A minibinder for a Dialister LytR/AlgR family response regulator

The starting design was a helical minibinder of 69 residues, modelled with its first, third and fourth helices against a LytR/AlgR family response regulator transcription factor from Dialister. All structures and outcomes here are computed predictions, not measurements, and real binding may differ.

Target sequence: MQDIRVLVADDEIPARGELKYELATIPGVQIVGECKNGKEVLDFLNVHPNVDILFLDIEMPFMNGLECAKEIQRRDYPVKIVFATGYSQFAVQAFDLEAFDYILKPYDEKRIQRTIKRYADSLELRENHRSPGEIINTSQRISLQTKDKTVMISPAQEIIIRVLC

Starting binder sequence: MNLVEVYSILQDNPELSPEEAMKFIRKNIKSKEDAFKVLKIVLKDQFRRIKDPEKKLEFIKKAAELFSQ

The predicted pose of the binder on its target:
């Protein structure tokens, strides 16, 4: 099993240090870099595309975490973004970006462990592909495959699937 | 309580039904727009974890009832 490669971005040395400390206690996690602003994050990802998780502080100078996350998504980088915040008004805007996870400062060891476990579990789910429950979407209709048959989704239910997916 | 705190509690209690999650969100987030943002993300995560097609269908049906309010 390969290590989970983590990038940490926060302009405050104590906050970065705390997060690095908590991450270092988790087996299978490798901290591959540190950044002080969104520009450094983008430069890092451009050169090191194999980052699994980015812990991204929202309030950073020059390019803040929201601007950085938008650009990461625009560039279609595969990294999973985890926002870190200390009761910021920007939390609402962060939820619009639908990041992988959201954590509060000051960091809680158990909360960080759950984020890492959630990522690890997401890898396991992808390994179990081609199971019943596959949603089949065509230009005409959406259907759901069960063990025995394909179930057509009603128009009202299609709206919900589009929101949830 | 701020949105991240509400979100974190819901993520620690994944067994909550969509109805229970919405009640908790509505109690703690006054803006309906903000409540919807949190609810959407929580429900997307719960739905993604469902493997049983019949439970997926039931989840979709319950979500439709919630969003019709």
């Amino acid at each position: 099993m390969q290590d989970i490669r983590v990038l940490v971005a926060d302009d405050e040395i104590p906050a970065r240090g705390e997060l690095k400390y908590e991450l270092a206690t988790i087996p299978g996690v490798q901290i591959v870099g540190e950044c002080k602003n969104g520009k450094e994050v983008l430069d890092f990802l451009n050169v090191h595309p194999n980052v699994d998780i980015l812990f991204l502080d929202i309030e950073m100078p020059f390019m803040n975490g929201l601007e950085c996350a938008k650009e990461i998504q625009r560039r279609d980088y595969p990294v999973k973004i985890v926002f870190a915040t200390g009761y910021s008004q920007f939390a609402v805007q962060a939820f619009d970006l639908e990041a992988f996870d959201y954590i509060l400062k000051p960091y809680d060891e158990k909360r960080i462990q759950r984020t890492i476990k959630r990522y690890a579990d997401s890898l396991e789910l992808r390994e179990n592909h081609r199971s019943p429950g596959e949603i089949i979407n065509t230009s005409q209709r959406i259907s759901l495959q069960t063990k025995d048959k394909t179930v057509m989704i009603s128009p009202a239910q299609e709206i919900i699937i589009r929101v949830l997916c | 309580m701020n949105l991240v705190e509400v979100y974190s509690i819901l993520q620690d209690n994944p067994e909550l039904s969509p109805e229970e999650a919405m009640k908790f969100i509505r109690k703690n987030i006054k803006s309906k727009e903000d409540a919807f943002k949190v609810l959407k993300i929580v429900l997307k995560d719960q739905f993604r974890r469902i493997k049983d097609p019949e439970k997926k269908l039931e989840f979709i049906k319950k979500a439709a009832e919630l969003f019709s309010q």

On the binder's first helix, Leu3, Val4 and Tyr7 covered a hydrophobic patch including target Val92, Phe95 and Tyr102, while Asp12 paired with target Arg114. The third helix set Ile41 on the same patch and formed salt bridges from Lys37 to target Asp96 and from Lys40 and Lys44 to target Glu98. Farther along, binder Phe47 and Phe59 met target Leu164, and the fourth helix ran beside target Ile160. This was the first reference, the running best on which each new design was built and against which it was judged.

The first design combined I41F and K44V in the third helix, and it underperformed in silico. Ile41 had rested against target Phe95, Glu98 and Tyr102, and Lys44 had paired with that glutamate. The mutant could not be placed reliably, so crowding by the larger ring and loss of the charge pair were only possible explanations. The reference stood.

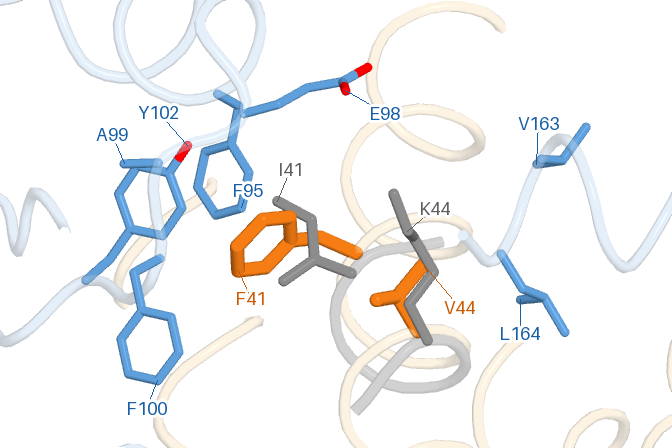
I41F and K44V near target Phe95, Glu98, Tyr102 and Leu164, with old side chains in gray, new ones in orange and target residues in blue. In every panel, a dashed line is a polar contact in that particular model; the description keeps to bonds found in a majority of the models.

Next came Q11M and K51R, and the modelled interface improved. In the first helix, Gln11 had only grazed target Arg118, whereas methionine packed against it, plausibly using the hydrocarbon stretch of the arginine. In the binder's loop, Arg51 remained peripheral, adding a faint contact with target Asn128. Elsewhere, binder Ser8 gained a hydrogen bond to target Arg111. Neither mutation could be credited alone, and both entered the reference.

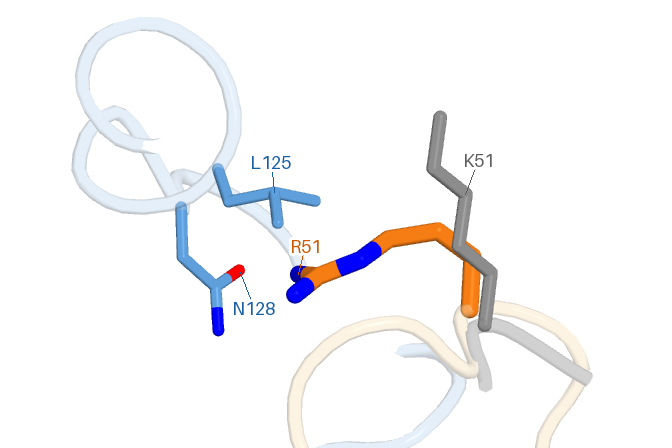
K51R beside target Leu125 and Asn128.

The first-helix pair V4I and Y7L was predicted to be strongly deleterious and was dropped. Val4 had nestled against target Phe95 and the strand from Tyr102 to Leu104, while Tyr7 had combined aromatic packing with a hydrogen bond to target Asp101. No dependable binding mode emerged. Both replacements were hydrophobic, suggesting that this patch also required a particular shape or polar group.

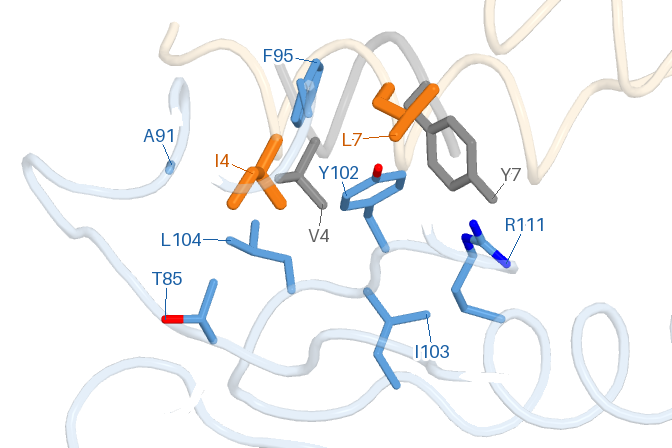
V4I and Y7L among target Phe95, Tyr102, Ile103 and Leu104.

With L43A and K44L, the design was expected to be a much weaker binder. Binder position 43 only brushed target Leu164, before and after. Leu44 preserved packing on that leucine but could not replace the salt bridge to target Glu98, making the missing charge a likely cause. Binder Val4 also lost some of its strand contacts. Neither mutation was kept.

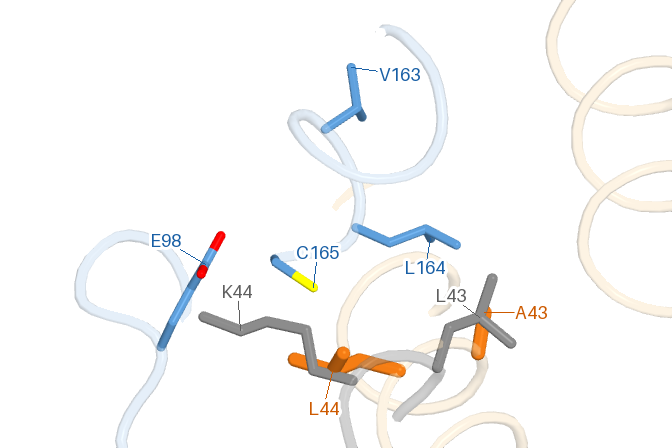
K44L and L43A near target Glu98, Val163, Leu164 and Cys165.

D12E with F59L underperformed by a wide margin in silico, leaving the reference unchanged. Asp12 had formed a salt bridge with target Arg114, but the longer glutamate lay near target Asp108, where like charges would repel. In the fourth helix, Leu59 lost the hold that phenylalanine had on target Leu164. Either change could have contributed.

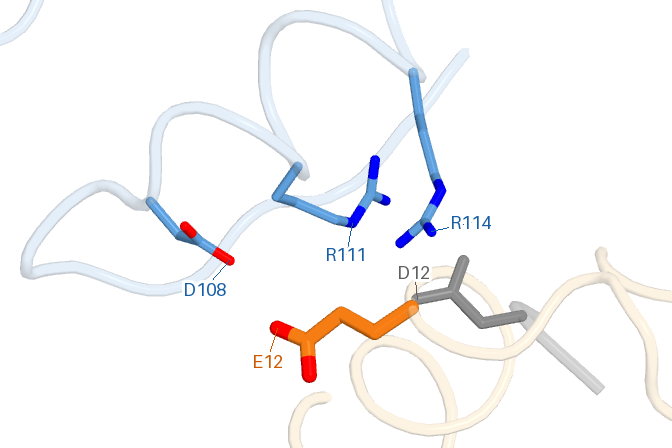
D12E among target Asp108, Arg111 and Arg114.

The combination of F59Y and K61R was predicted to be neutral. Tyr59 lay against target Leu164 as phenylalanine had, consistent with an aromatic ring supplying the reach that leucine lacked. Arg61, like the lysine before it, scarcely met target Gln157. With no clear gain, the pair was not carried forward.

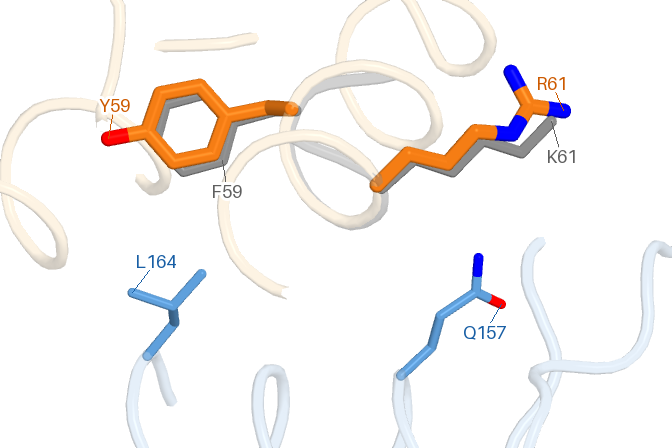
F59Y and K61R with target Gln157 and Leu164.

When Y7F and A63P were introduced, the modelled interface deteriorated. Phe7 still covered target Phe95 and Tyr102, but without a hydroxyl it lost the hydrogen bond to target Asp101. Pro63 made only glancing contacts and, lacking a backbone amide hydrogen, may have disturbed the fourth helix, where Lys56 lost its hydrogen bond to the backbone of target Gly133. Both mutations were discarded.

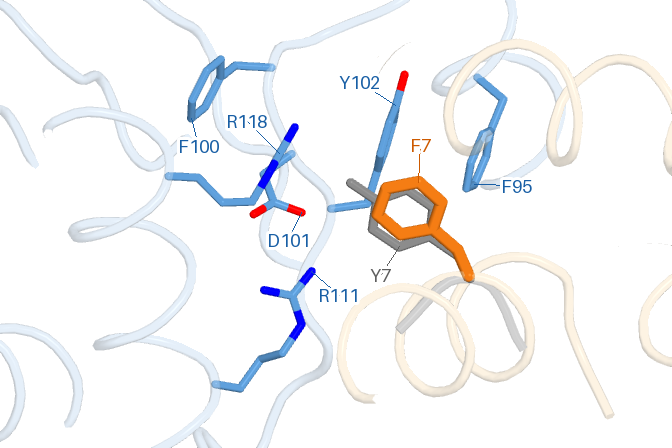
Y7F beside target Phe95, Asp101 and Tyr102.

The next design carried K44W and A64I and was expected to bind far more weakly. Trp44 packed against target Leu164 and Cys165 but gave up the pairing with target Glu98. Ile64 reached target Gln157 as well as Ile160, while binder Phe47 and Lys56 lost contacts. The extra bulk apparently did not compensate, and the reference was retained.

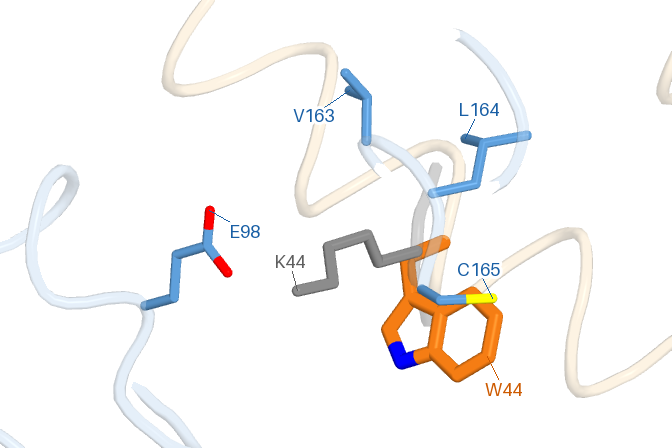
K44W with target Glu98, Leu164 and Cys165.

K37M, together with the reversion R51K, was predicted to be deleterious. Met37 stayed on target Val92 and reached Phe95, but the salt bridge to target Asp96 disappeared, as did the one between binder Asp45 and target Arg118. Lys51 remained at the margin of the interface. The lost charge pairs offered a plausible explanation, although the reversion might also have mattered. Neither change was adopted.

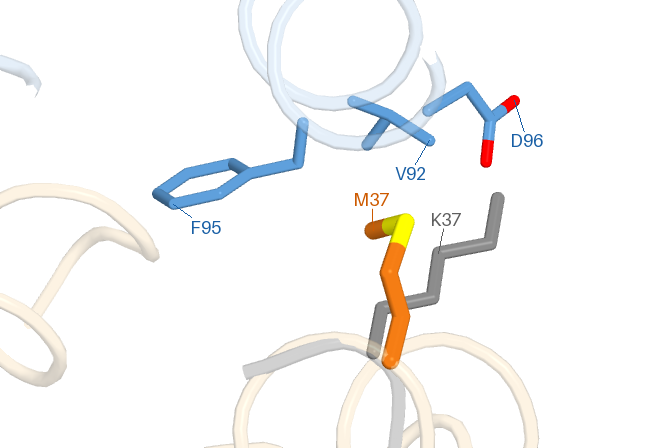
K37M beside target Val92, Phe95 and Asp96.

A design with K37E and K44L fell far behind the reference in silico and was set aside. These lysines had paired with target Asp96 and Glu98, respectively. There was no trustworthy complex to inspect, but reversing one charge and removing the other would be expected to suit that acidic surface poorly.

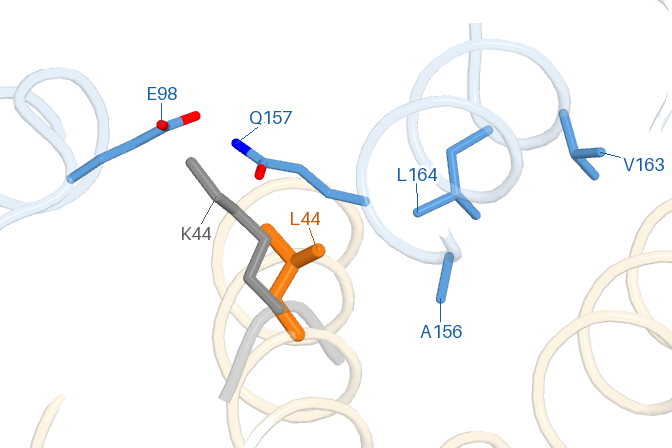
K44L with target Glu98, Val163 and Leu164.

With L3K, V4A and F47H together, the modelled interface deteriorated sharply. Lys3 gained a salt bridge to target Asp96 but left Val92. Ala4 touched target Ala91 while losing Ile103 and Leu104, and His47 kept target Leu164 while losing Ile135 and Cys165. A new charge pair seemed a poor exchange for this hydrophobic packing, and none of the mutations was kept.

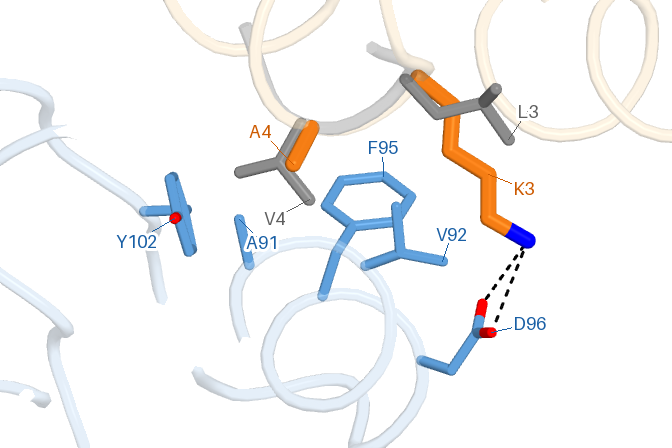
V4A and L3K near target Ala91, Val92, Phe95, Asp96 and Tyr102, with the old binder laid onto the new pose.

The combination of S8H, A63V and S68M outperformed the reference in silico. Ser8 had hydrogen-bonded to target Arg111; histidine instead packed against that arginine and bonded to the backbone of target Tyr102. Val63 turned a marginal contact with target Ile160 into packing, while Met68, like the serine it replaced, had no consistent partner. Binder Asp12 also gained a salt bridge to target Arg111. The contacts pointed to binder positions 8 and 63 without separating them, and all three mutations went forward.

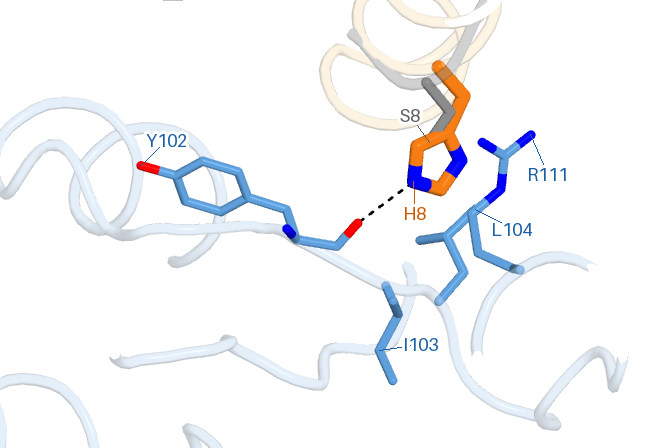
S8H beside target Tyr102, Ile103, Leu104 and Arg111.

D12N and K40Y were predicted to be highly deleterious together. Asp12 had bridged target Arg111 and Arg114, and Lys40 had paired with target Glu98 while leaning on Val163. Both replacements were uncharged, so lost electrostatic attraction was a reasonable inference, though the mutant's position was too uncertain to confirm it. The reference did not change.

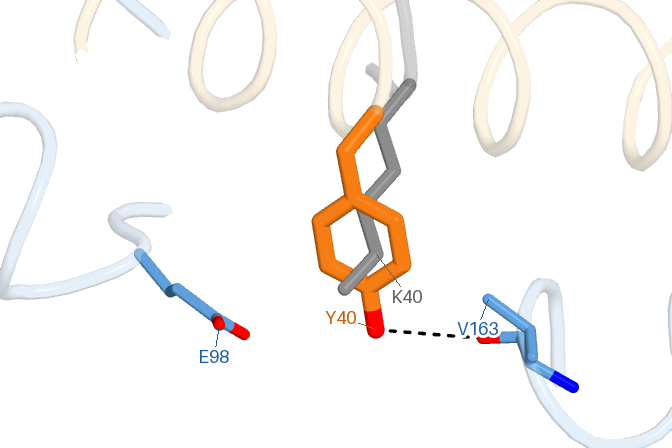
K40Y near target Glu98 and Val163.

I25A with I41L gave what was expected to be a stronger binder, and this became the reference. Position 25, in the binder's second helix, made no persistent target contact in either form. Leu41 met target Phe95, Glu98 and Tyr102 just as isoleucine had, and binder Arg51 now settled against target Leu125. Leucine's different branching may have fitted better, but the contacts did not clearly explain the gain.

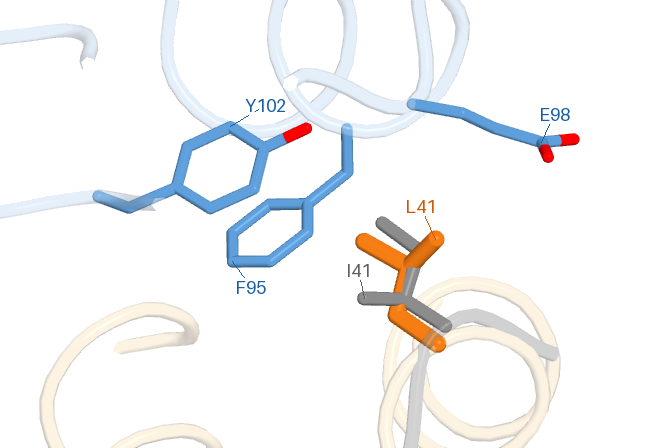
I41L against target Phe95, Glu98 and Tyr102.

F47K and K61R followed, and the design underperformed in silico. Lys47 exchanged the ring's packing on target Ile135 and Leu164 for a hydrogen bond to the backbone of target Val163. Arg61 had no stable partner on the target. Since K61R had earlier been part of a neutral pair, losing the ring was the likelier cause. Both were left behind.

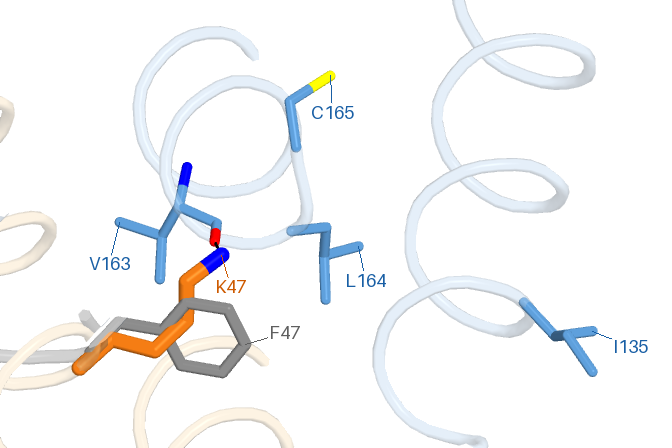
F47K among target Ile135, Val163, Leu164 and Cys165.

After E5D and K44I, the modelled interface deteriorated, and the reference stayed in place. In the first helix, Glu5 had packed against and hydrogen-bonded to target Tyr87, which the shorter aspartate hardly reached. Ile44 maintained contact with target Leu164 but forfeited the salt bridge to Glu98. Each mutation thus removed a polar interaction that may have mattered.

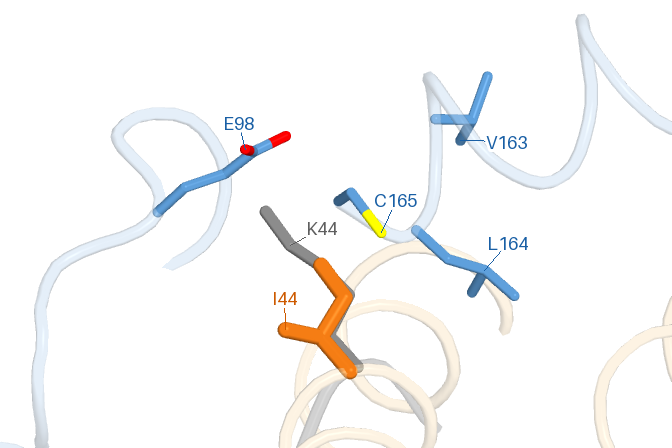
K44I near target Glu98, Val163 and Leu164.

The pair E5I and D12E was expected to weaken binding and was not retained. Ile5 traded the hydrogen bond to target Tyr87 for packing on Leu104. Glu12 paired with target Arg114 this time, but no longer with Arg111. The shorter aspartate appeared better placed to serve both arginines, although its contribution was not isolated.

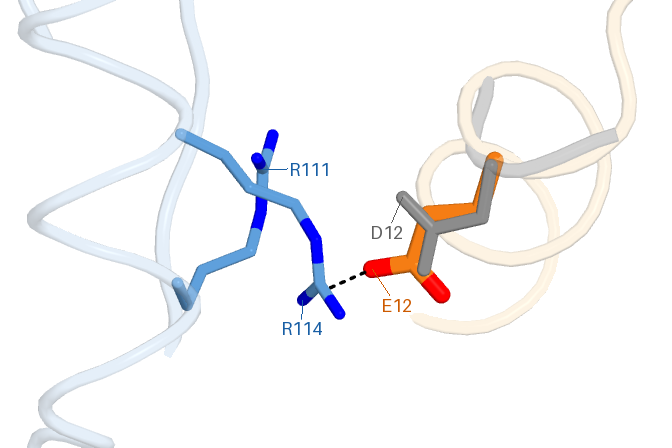
D12E with target Arg111 and Arg114.

Y7K with K61L underperformed severely in silico and was rejected. Tyr7 had engaged target Phe95, Tyr102 and Asp101, whereas Lys61 had only skimmed target Gln157. No reliable arrangement was found for the mutant, but replacing an aromatic ring with a charge on the hydrophobic patch seemed the more probable cause.

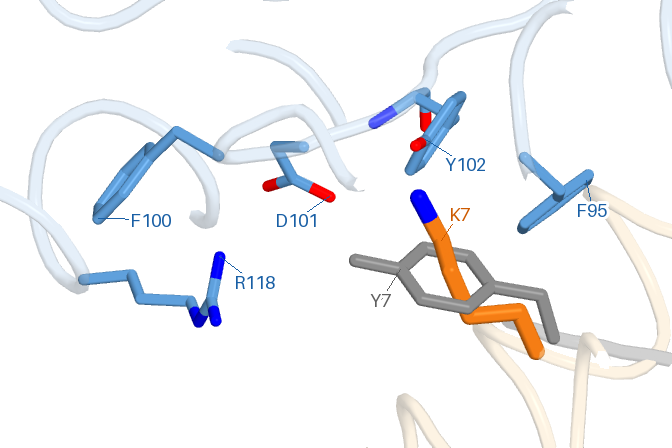
Y7K near target Phe95, Asp101, Tyr102 and Arg118, with the variant laid onto the earlier design's pose.

The best design overall was therefore the one completed by I25A and I41L, which also carried S8H, Q11M, K51R, A63V and S68M. It far outperformed the starting design in silico, and its interface was predicted with confidence.

Final binder sequence: MNLVEVYHILMDNPELSPEEAMKFARKNIKSKEDAFKVLKLVLKDQFRRIRDPEKKLEFIKKVAELFMQ

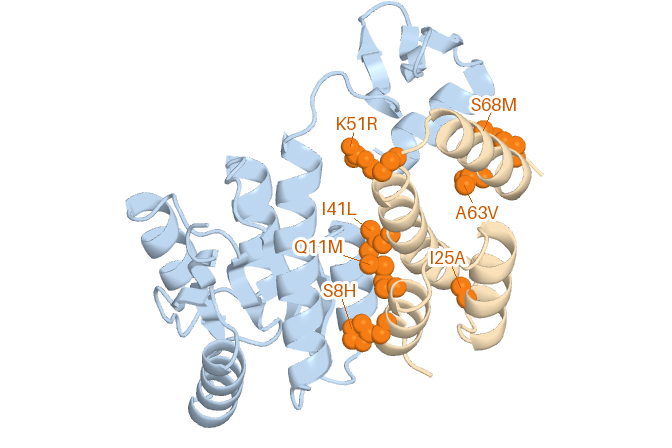
The whole final complex, with the target in pale blue, the binder in pale orange and side chains that differ from the start as orange spheres.

For this target, the predictions favored hydrophobic packing bordered by matched charges. Binder Leu3, Val4, Tyr7 and Leu41 covered the patch around target Phe95 and Tyr102, with hydrogen bonds from binder Glu5, Tyr7 and His8 alongside. Aromatic rings at binder positions 47 and 59 suited target Leu164, and the best design placed nonpolar Val63 on target Ile160 and Met11 on target Arg118. Lysines at binder positions 37, 40 and 44 complemented target Asp96 and Glu98, and a short acidic side chain at position 12 complemented target Arg111 and Arg114.

Because mutations always came in groups, these preferences remained inferences. The predictions argued most consistently against trading binder Lys44 for a hydrophobic residue or replacing Tyr7 or Asp12, even conservatively. They favored keeping those anchors while adding modest packing and hydrogen bonding around them.